# A nanobody against an SCP2 domain

A leucine on one helix of the target lay at the centre of this site, where framework and loop residues of the starting nanobody converged. The target was an SCP2 domain-containing protein from a Candidatus Melainabacteria bacterium. All structures and outcomes here came from computer prediction rather than measurement, and real binding may differ.

Target sequence: MPYFTNTDELYTVMDRLWTYIKSEEEICGKLLGSKLVVRFKYKDPDGVITIDGSDGQELRFHFGDCEIQPDVEMTMKSDVAHNFWLGKEPPAVALLQGRIVSKGPVHKALALLPVIKPTFKIYPSIYEENSSKSA

Starting nanobody: QVQLVESGGGLVQAGGSLRLSCAASGSTYSIPIMGWYRQAPGKQRDFLAVIAEAGIPYYADSVKGRFTISRDNAKNTAYLQMNSLKVEDTAVYYCAARDSDSGGRAYWGQGTQVTVSS

Structure prediction before any mutation:
Amino acid sequence: MPYFTNTDELYTVMDRLWTYIKSEEEICGKLLGSKLVVRFKYKDPDGVITIDGSDGQELRFHFGDCEIQPDVEMTMKSDVAHNFWLGKEPPAVALLQGRIVSKGPVHKALALLPVIKPTFKIYPSIYEENSSKSA
Amino acid sequence: QVQLVESGGGLVQAGGSLRLSCAASGSTYSIPIMGWYRQAPGKQRDFLAVIAEAGIPYYADSVKGRFTISRDNAKNTAYLQMNSLKVEDTAVYYCAARDSDSGGRAYWGQGTQVTVSS
């Protein structure tokens, strides 16, 4: 059963998530230190989010197609992304088994995993804020 | 283009140890993802362990604590140290790898037999 019913819901949850990450000075600062641009291409529902830390100064994120060239691009079903943020989808396993398909120097993105791991604890509450029943 | 060759299989008594190696050739760069699977007679192939280029490992619950995956990036070689072996560990062990720059293409070795006798 899909965790996101449509692209708007996917983007709403991911916007809350990355806004939280950006507000966390220690996490955001380490991501900026990488100077990476990472693009996530989601399926079922479809969506694209680009995380741009290239200038080392401000973490920016874009929904949908954009002209920024990513260093690393990762393609996966949206349910795989959800399980990743729950801490239930180890990226190395997902990559080995083909649930995540990468393009570019994926080792640079994998090196950031310890940096974003503390966010796994917060993600359930971010996702549940999106509950349509709470409206 | 990438070829994986397993070695180190064989016959071992229960409680013993064995170390498998998987050498990757045909690549001029370090392979981002390397891992091990096994297939017992009459069973489906099971995931065992994976290690990324940075050396962070992940294990299936069935082998956690007994098996250790490691790698030597300079040699493009992954290792599986298997301790406290049980008869249930008898299987053909396969090395697998993913190369991110070729669209995530999977590469598989031919397998090496491990037989654990009681």
């Amino acid at each position: 059963m899909p965790y996101f019913t449509n692209t708007d819901e996917l983007y709403t949850v991911m916007d809350r998530l990355w806004t939280y990450i950006k507000s966390e000075e220690e996490i955001c600062g380490k991501l900026l230190g990488s100077k990476l641009v990472v693009r996530f291409k989601y399926k079922d529902p479809d969506g694209v989010i680009t995380i741009d830390g290239s200038d080392g100064q401000e973490l920016r994120f874009h929904f949908g197609d954009c002209e920024i060239q990513p260093d690393v691009e990762m393609t996966m079903k949206s349910d795989v992304a959800h399980n990743f943020w729950l801490g239930k989808e180890p990226p190395a396993v997902a990559l080995l088994q083909g649930r995540i398909v990468s393009k570019g120097p994926v080792h640079k993105a994998l090196a950031l995993l310890p940096v974003i791991k503390p966010t796994f604890k917060i993600y359930p509450s971010i996702y549940e804020e999106n509950s349509s029943k709470s409206a | 283009q990438v070829q994986l060759v397993e070695s180190g299989g064989g016959l071992v008594q229960a409680g013993g140890s064995l170390r498998l190696s998987c050498a990757a050739s045909g690549s001029t760069y370090s392979i981002p993802i390397m891992g091990w699977y096994r297939q017992a007679p009459g069973k489906q192939r099971d995931f065992l362990a994976v290690i990324a280029e940075a050396g962070i490992p992940y294990y299936a619950d069935s082998v956690k604590g007994r098996f250790t995956i490691s790698r030597d990036n300079a040699k493009n070689t992954a290792y599986l140290q298997m301790n406290s072996l049980k008869v249930e560990d008898t299987a053909v062990y396969y090395c697998a790898a993913r190369d991110s720059d070729s669209g995530g293409r999977a590469y598989w070795g031919q397998g090496t037999q491990v037989t654990v006798s009681s």

Residues are numbered sequentially along each chain, not by an antibody scheme. The central leucine was the target's Leu96, which formed a hydrophobic helical patch with Ala92, Val93 and Leu95. Nearby, the target ran through a strand (Val101 to Lys103) and a loop (Gly104, Pro105) into another helix (Val106, His107). The starting nanobody served as the first working design, the best so far, on which each new design was built and against which it was judged.

## The helical patch and the base of CDR3

The variant with I33V and V50S showed far poorer predicted binding. Binder Ile33 in CDR1 had rested on the target's Ala92, Leu95 and Leu96, and Val50 in CDR2 on Ala92, Val93 and Leu96. With both shortened and one made polar, the nanobody could no longer be placed reliably. Lost hydrophobic cover was a plausible cause, though this design could not separate the replacements.

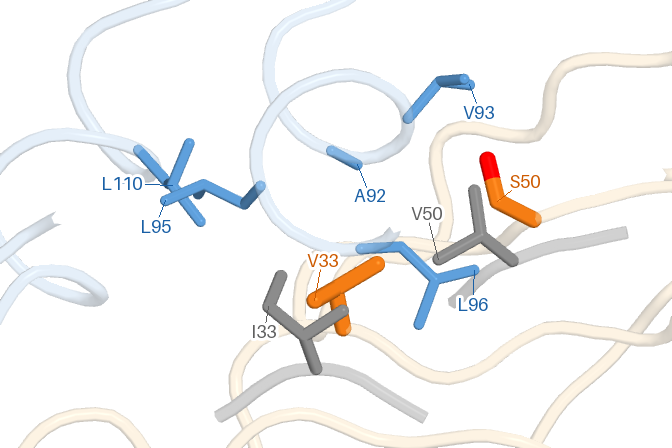
I33V and V50S near target Ala92, Val93, Leu95 and Leu96, with old side chains in gray, new ones in orange and target residues in blue. Here and below, any dashes link polar atoms that lie close in one sampled model; only those that persist from model to model count as bonds in the text.

Swapping in S100V left the nanobody predicted to bind much like the working design. Binder Ser100 had hydrogen-bonded to the backbone of target Gly104 and lain against Val106, whereas valine only grazed the target from Ser102 to Gly104. The serine's contacts seemed dispensable, but with no gain, serine stayed.

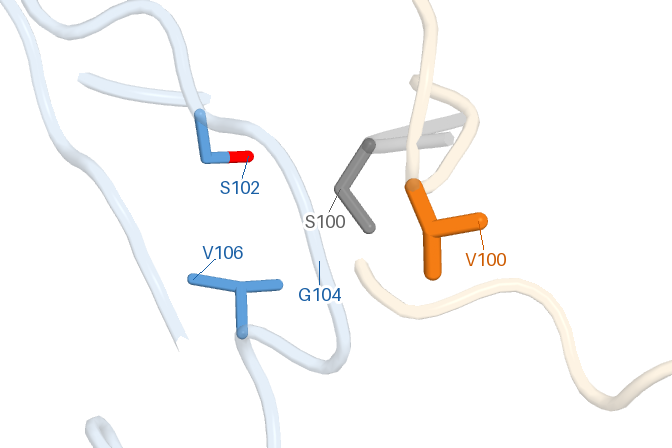
S100V beside target Ser102, Gly104 and Val106.

Under V50L, predicted affinity fell steeply. Binder Val50 had fitted against the target's Ala92, Val93 and Leu96, but the leucine variant had no dependable binding position. Since leucine is also hydrophobic, its extra length or different branching was the likely problem.

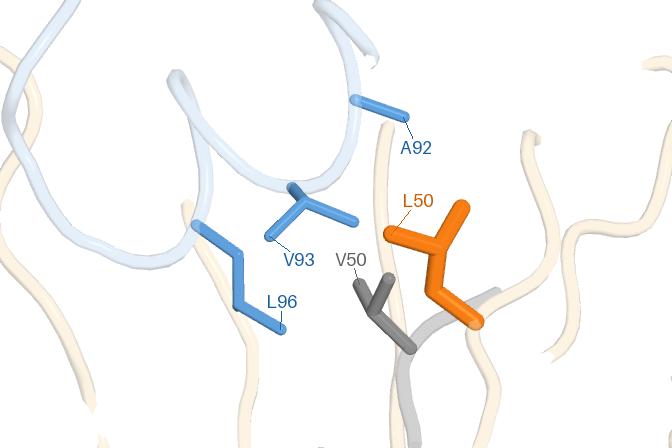
V50L against target Ala92, Val93 and Leu96.

The variant with R98I and S102D showed better predicted binding and became the working design. Binder Arg98 had lain on target Leu96 and hydrogen-bonded to the backbone of Leu95 and Leu96. Isoleucine traded those bonds for hydrophobic contact with both leucines. Binder position 102 had no stable contact as serine or aspartate.

Elsewhere, binder Ile33 reached target Leu110, Ser100 hydrogen-bonded to target His107, and Gly103 paired backbones with target Ser102. Binder Phe47 left target Val93, and Glu53 left His107. The gain may have reflected this resettling, and neither replacement could be credited alone.

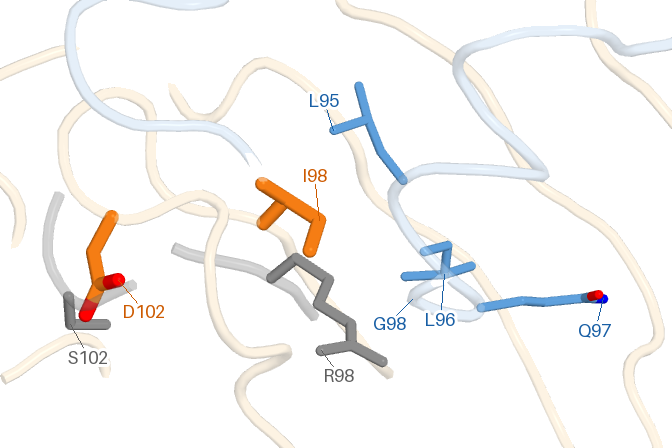
R98I and S102D, with target Leu95, Leu96, Gln97 and Gly98.

## CDR2 and the CDR3 loop

Swapping in Y58I gave a weaker predicted binder, so tyrosine stayed. Both side chains met the target's Pro90 and Val93, but binder Phe47 lost its contact with target Leu96. The branched isoleucine may have disturbed the neighbouring packing.

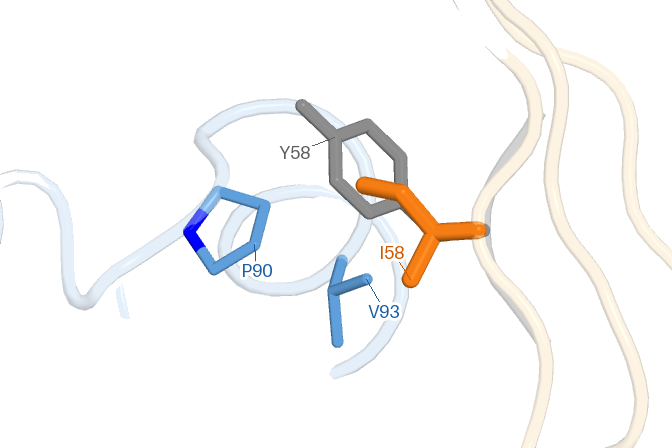
Y58I beside target Pro90 and Val93.

Under S100R, predicted affinity held steady, and the working design stood. Arginine kept the binder's backbone pairing with target Val106 and its packing against His107, but lost the serine's other hydrogen bonds to those residues. The contacts that mattered here, if any, apparently did not require serine.

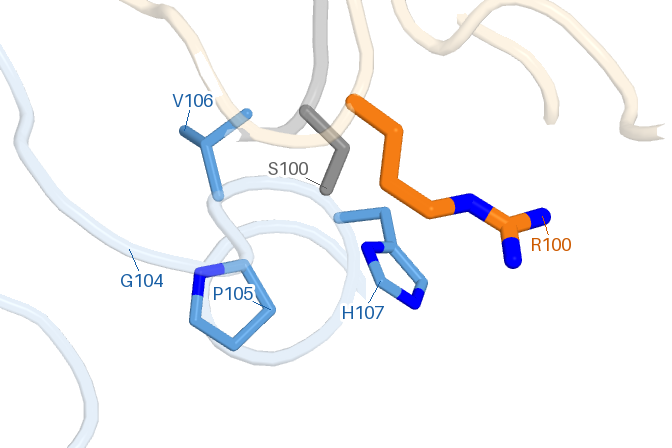
S100R near target Gly104, Pro105, Val106 and His107.

The variant with I33R, A96L, D101E and G104D showed far poorer predicted binding, and no trustworthy complex emerged. Binder Ile33 had covered the target's Ala92, Leu95, Leu96 and Leu110. Binder Ala96 had only brushed target Leu96, Asp101 had skimmed target Gly104 and Pro105, and binder Gly104 had paired backbones with target Ser102. Placing a charged arginine on a hydrophobic surface was an obvious suspect, but crowding or a distorted CDR3 could also have contributed.

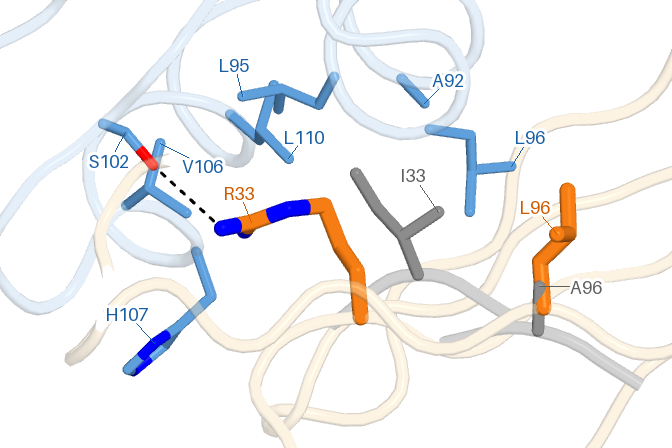
I33R and A96L, with target residues including Ala92, Leu95, Leu96 and Leu110.

Swapping in A52F produced a much weaker predicted binder. Binder Ala52 had made only glancing contact with target Ala92, and with phenylalanine the nanobody found no convincing position. There was probably no room for a ring, a reminder that light contact need not mean free space.

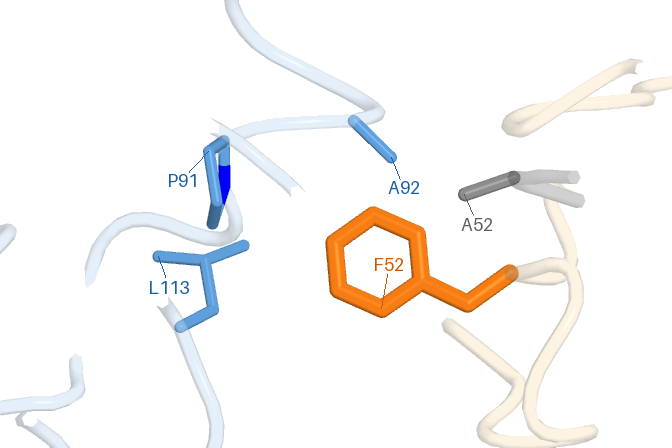
A52F near target Pro91, Ala92 and Leu113.

Under I98D and G103D together, predicted affinity dropped sharply and the placement became unreliable. Binder Ile98 had lain on the target's Leu95 and Leu96, and Gly103 had paired backbones with target Ser102. Aspartate at 98 would put a negative charge beside leucines and their backbone carbonyls, while aspartate at 103 could have strained the loop. Either might have been responsible.

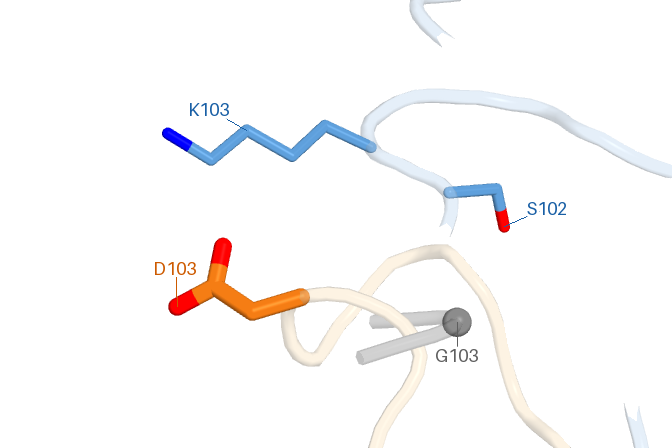
G103D near target Ser102 and Lys103, with the variant laid onto the earlier design's pose.

## CDR3 along the target's strand and loop

The D101S variant showed poorer predicted binding and was set aside. Binder Asp101 had just reached the target's Gly104 and Pro105, while serine made no lasting contact. Binder Gly103 also lost its backbone bond to target Ser102, suggesting that position 101 influenced how the whole loop lay.

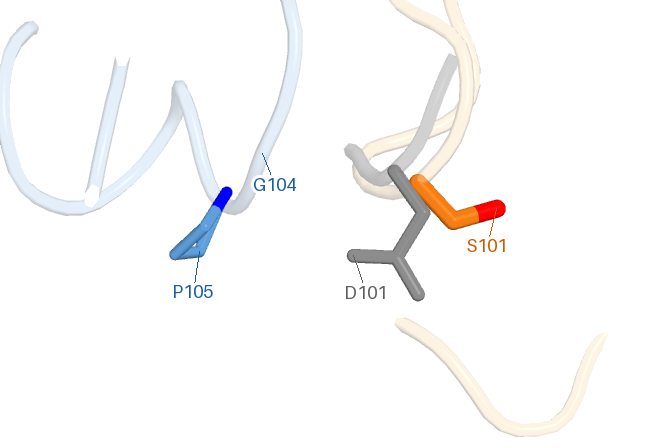
D101S beside target Gly104 and Pro105.

Swapping in G103T gave a stronger predicted binder, which became the working design. Threonine only brushed target Lys103, and binder positions 103 and 104 both lost their backbone bonds to target Ser102. In exchange, binder Asp101 paired backbones with target Gly104, while Ser100 settled against target Pro105 and hydrogen-bonded to the backbone of His107. Threonine is less flexible than glycine, so it may have helped by favoring a different loop shape.

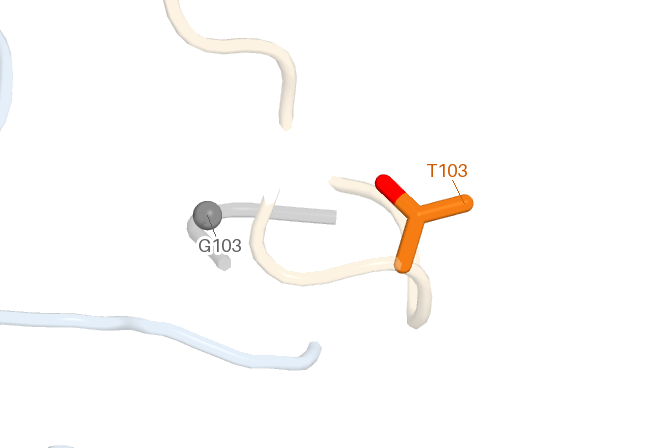
G103T, with the old binder laid onto the new pose and no target residue close enough to be drawn.

Under Y58N, I98R, D101L and G104R, predicted affinity went up, and all four entered the working design. Binder Asn58 kept the tyrosine's contacts with target Pro90 and Val93, though not Ala92. The restored Arg98 again lay on target Leu96 and hydrogen-bonded to the backbone of Leu95 and Leu96, whose carbonyls suit its positive charge. Binder Leu101 kept the backbone pairing with target Gly104 and added nonpolar contact with Pro105.

Binder Arg104 rested on target Val101, which glycine had hardly reached, although this brought it near the like charge of target Lys103. Binder Thr103 gained hydrogen bonds to the backbone of target Ser102. Meanwhile, binder Pro32 left target His107, and Ser100 lost its packing on Pro105 and a hydrogen bond to Val106. The improvement belonged to the combination.

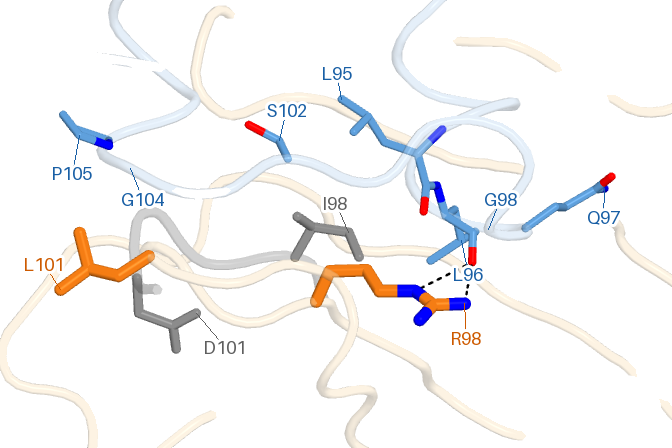
I98R and D101L, with target residues including Leu95, Leu96, Gly104 and Pro105.

## CDR1 and the second helix

The S30P variant showed essentially unchanged predicted binding and was not kept. Neither serine nor proline at this CDR1 position touched the target consistently, so there was little direct contact to gain or lose.

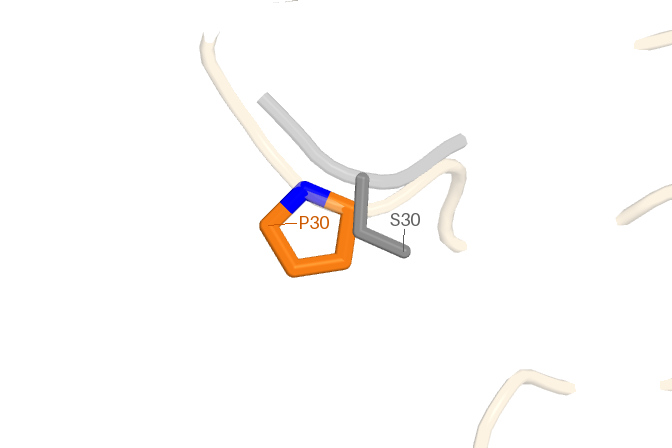
S30P, with no target residue close enough to be drawn.

Swapping in S100V on this newer background left predicted binding about level with the working design. Binder Ser100 now only skimmed the target from Gly104 to Val106, whereas valine paired backbones with Val106 and leaned on His107. The added contacts brought no evident benefit, and serine remained.

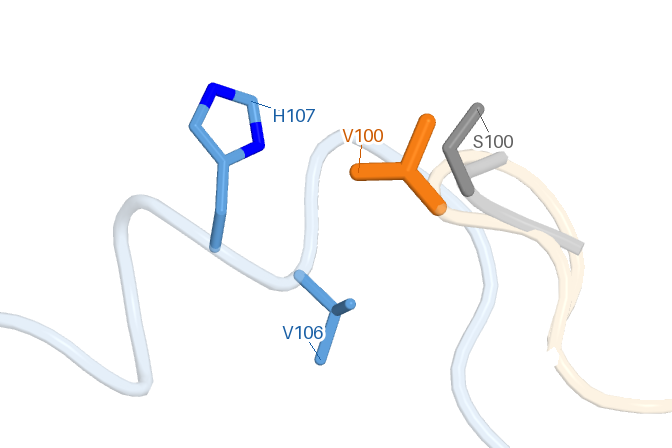
S100V beside target Val106 and His107.

Under I33V alone, predicted affinity held steady, and isoleucine was retained. Valine covered the same target residues, Ala92, Leu95 and Leu96, so a slightly smaller hydrophobic side chain seemed sufficient. This pointed to V50S as the likelier cause of the loss in the first design, although the background had since changed.

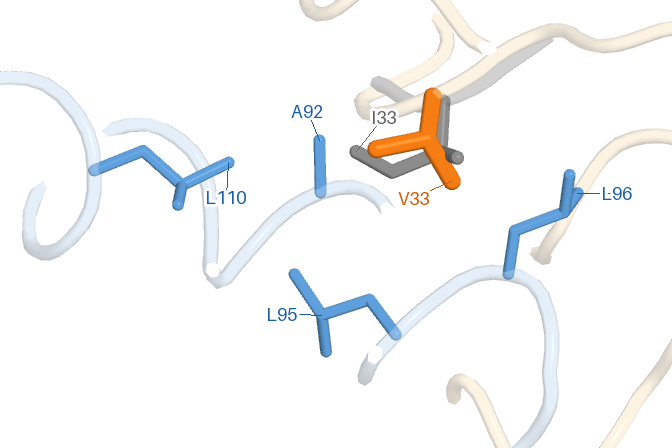
I33V against target Ala92, Leu95, Leu96 and Leu110.

## Around the central leucine and the strand

The R98Y variant showed far poorer predicted binding. Tyrosine lay on the target's Leu95 and Leu96 and hydrogen-bonded to its Ser102, but gave up the arginine's bonds to the helix backbone. Binder Phe47 lost target Leu96 and Gln97, and Thr103 lost its backbone pairing with target Ser102. Because isoleucine had done without the arginine's bonds earlier, the bulky ring's disturbance of nearby contacts was probably part of the cost.

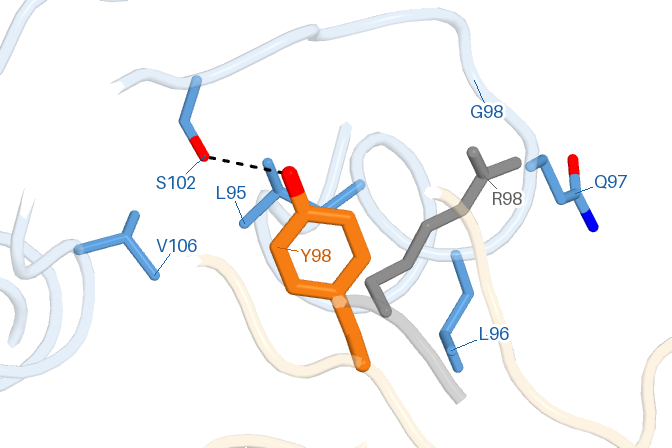
R98Y among target residues including Leu95, Leu96, Gln97 and Ser102.

Swapping in V50L again gave a weaker predicted binder, though less drastically than before. Leucine met the same target residues as valine, Ala92, Val93 and Leu96, but binder Phe47 lost target Gln97 and Asn58 lost target Pro90. The longer side chain may have held its neighbours away from the surface.

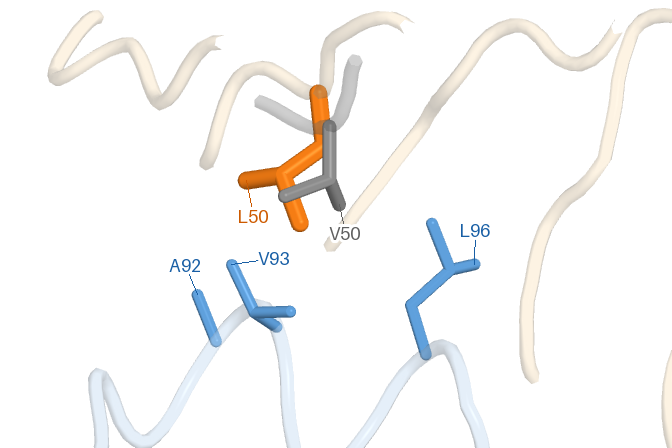
V50L beside target Ala92, Val93 and Leu96.

Under R104I, predicted affinity fell a long way. Binder Arg104 had rested on target Val101, whereas isoleucine only grazed the target's Gly98 and Val101, and binder Phe47 lost target Gln97. Removing the like charge near target Lys103 did not compensate. Arginine's reach may have mattered, but glycine had served here earlier, so isoleucine's branching may also have suited the loop badly. The contacts did not fully explain the size of the loss.

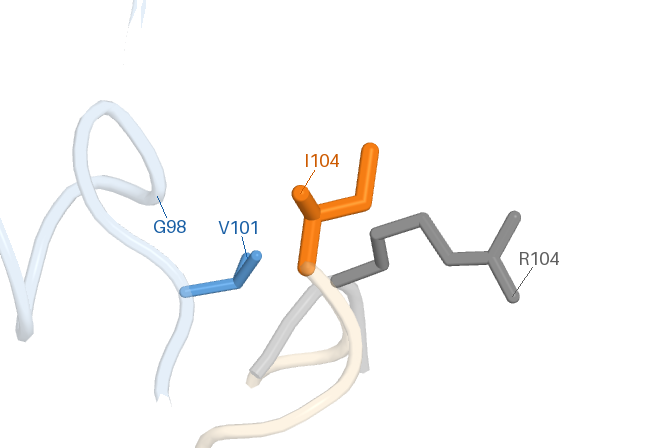
R104I near target Gly98 and Val101, with the old binder laid onto the new pose.

## What the target wanted

The best design overall carried Y58N, D101L, S102D, G103T and G104R, with position 98 back at arginine. It was predicted to bind far better than the starting nanobody, through a confidently modelled interface.

Final nanobody: QVQLVESGGGLVQAGGSLRLSCAASGSTYSIPIMGWYRQAPGKQRDFLAVIAEAGIPNYADSVKGRFTISRDNAKNTAYLQMNSLKVEDTAVYYCAARDSLDTRRAYWGQGTQVTVSS

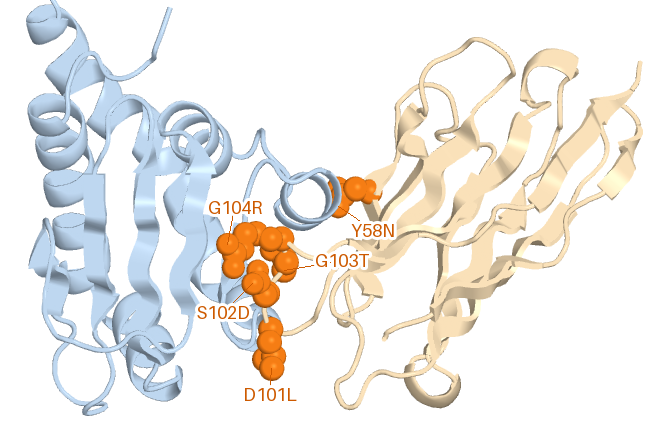
The whole final complex, with the target in pale blue, the binder in pale orange and side chains that differ from the start as orange spheres.

The predictions favored closely fitted hydrophobic cover around target Leu96, supplied by binder Ile33, Val50 and the framework residues Tyr37 and Phe47. Position 33 accepted isoleucine or valine, while position 50 preferred valine and position 52 alanine. At the edges, binder Asn58 met target Pro90 and Val93, and Pro32 met target Val106.

In CDR3, the predictions favored Arg98 bonding to the helix backbone, although isoleucine worked in an earlier setting. They also favored a loop lying along the target's strand and the turn beyond it, with binder Leu101 on target Pro105, Thr103 bonded to target Ser102 and packed against Leu95 and Val106, and Arg104 on target Val101. Of the retained replacements, only G103T showed its benefit alone. Binder positions 30 and 100 tolerated everything tried.

The predictions argued against extra bulk at binder positions 50 and 52, tyrosine at 98, serine in place of aspartate at 101, and isoleucine at 58 or 104. More tentatively, because the evidence came from combined replacements, they disfavored serine at 50, arginine at 33 and aspartate at 98, each of which put a polar or charged group against the hydrophobic patch.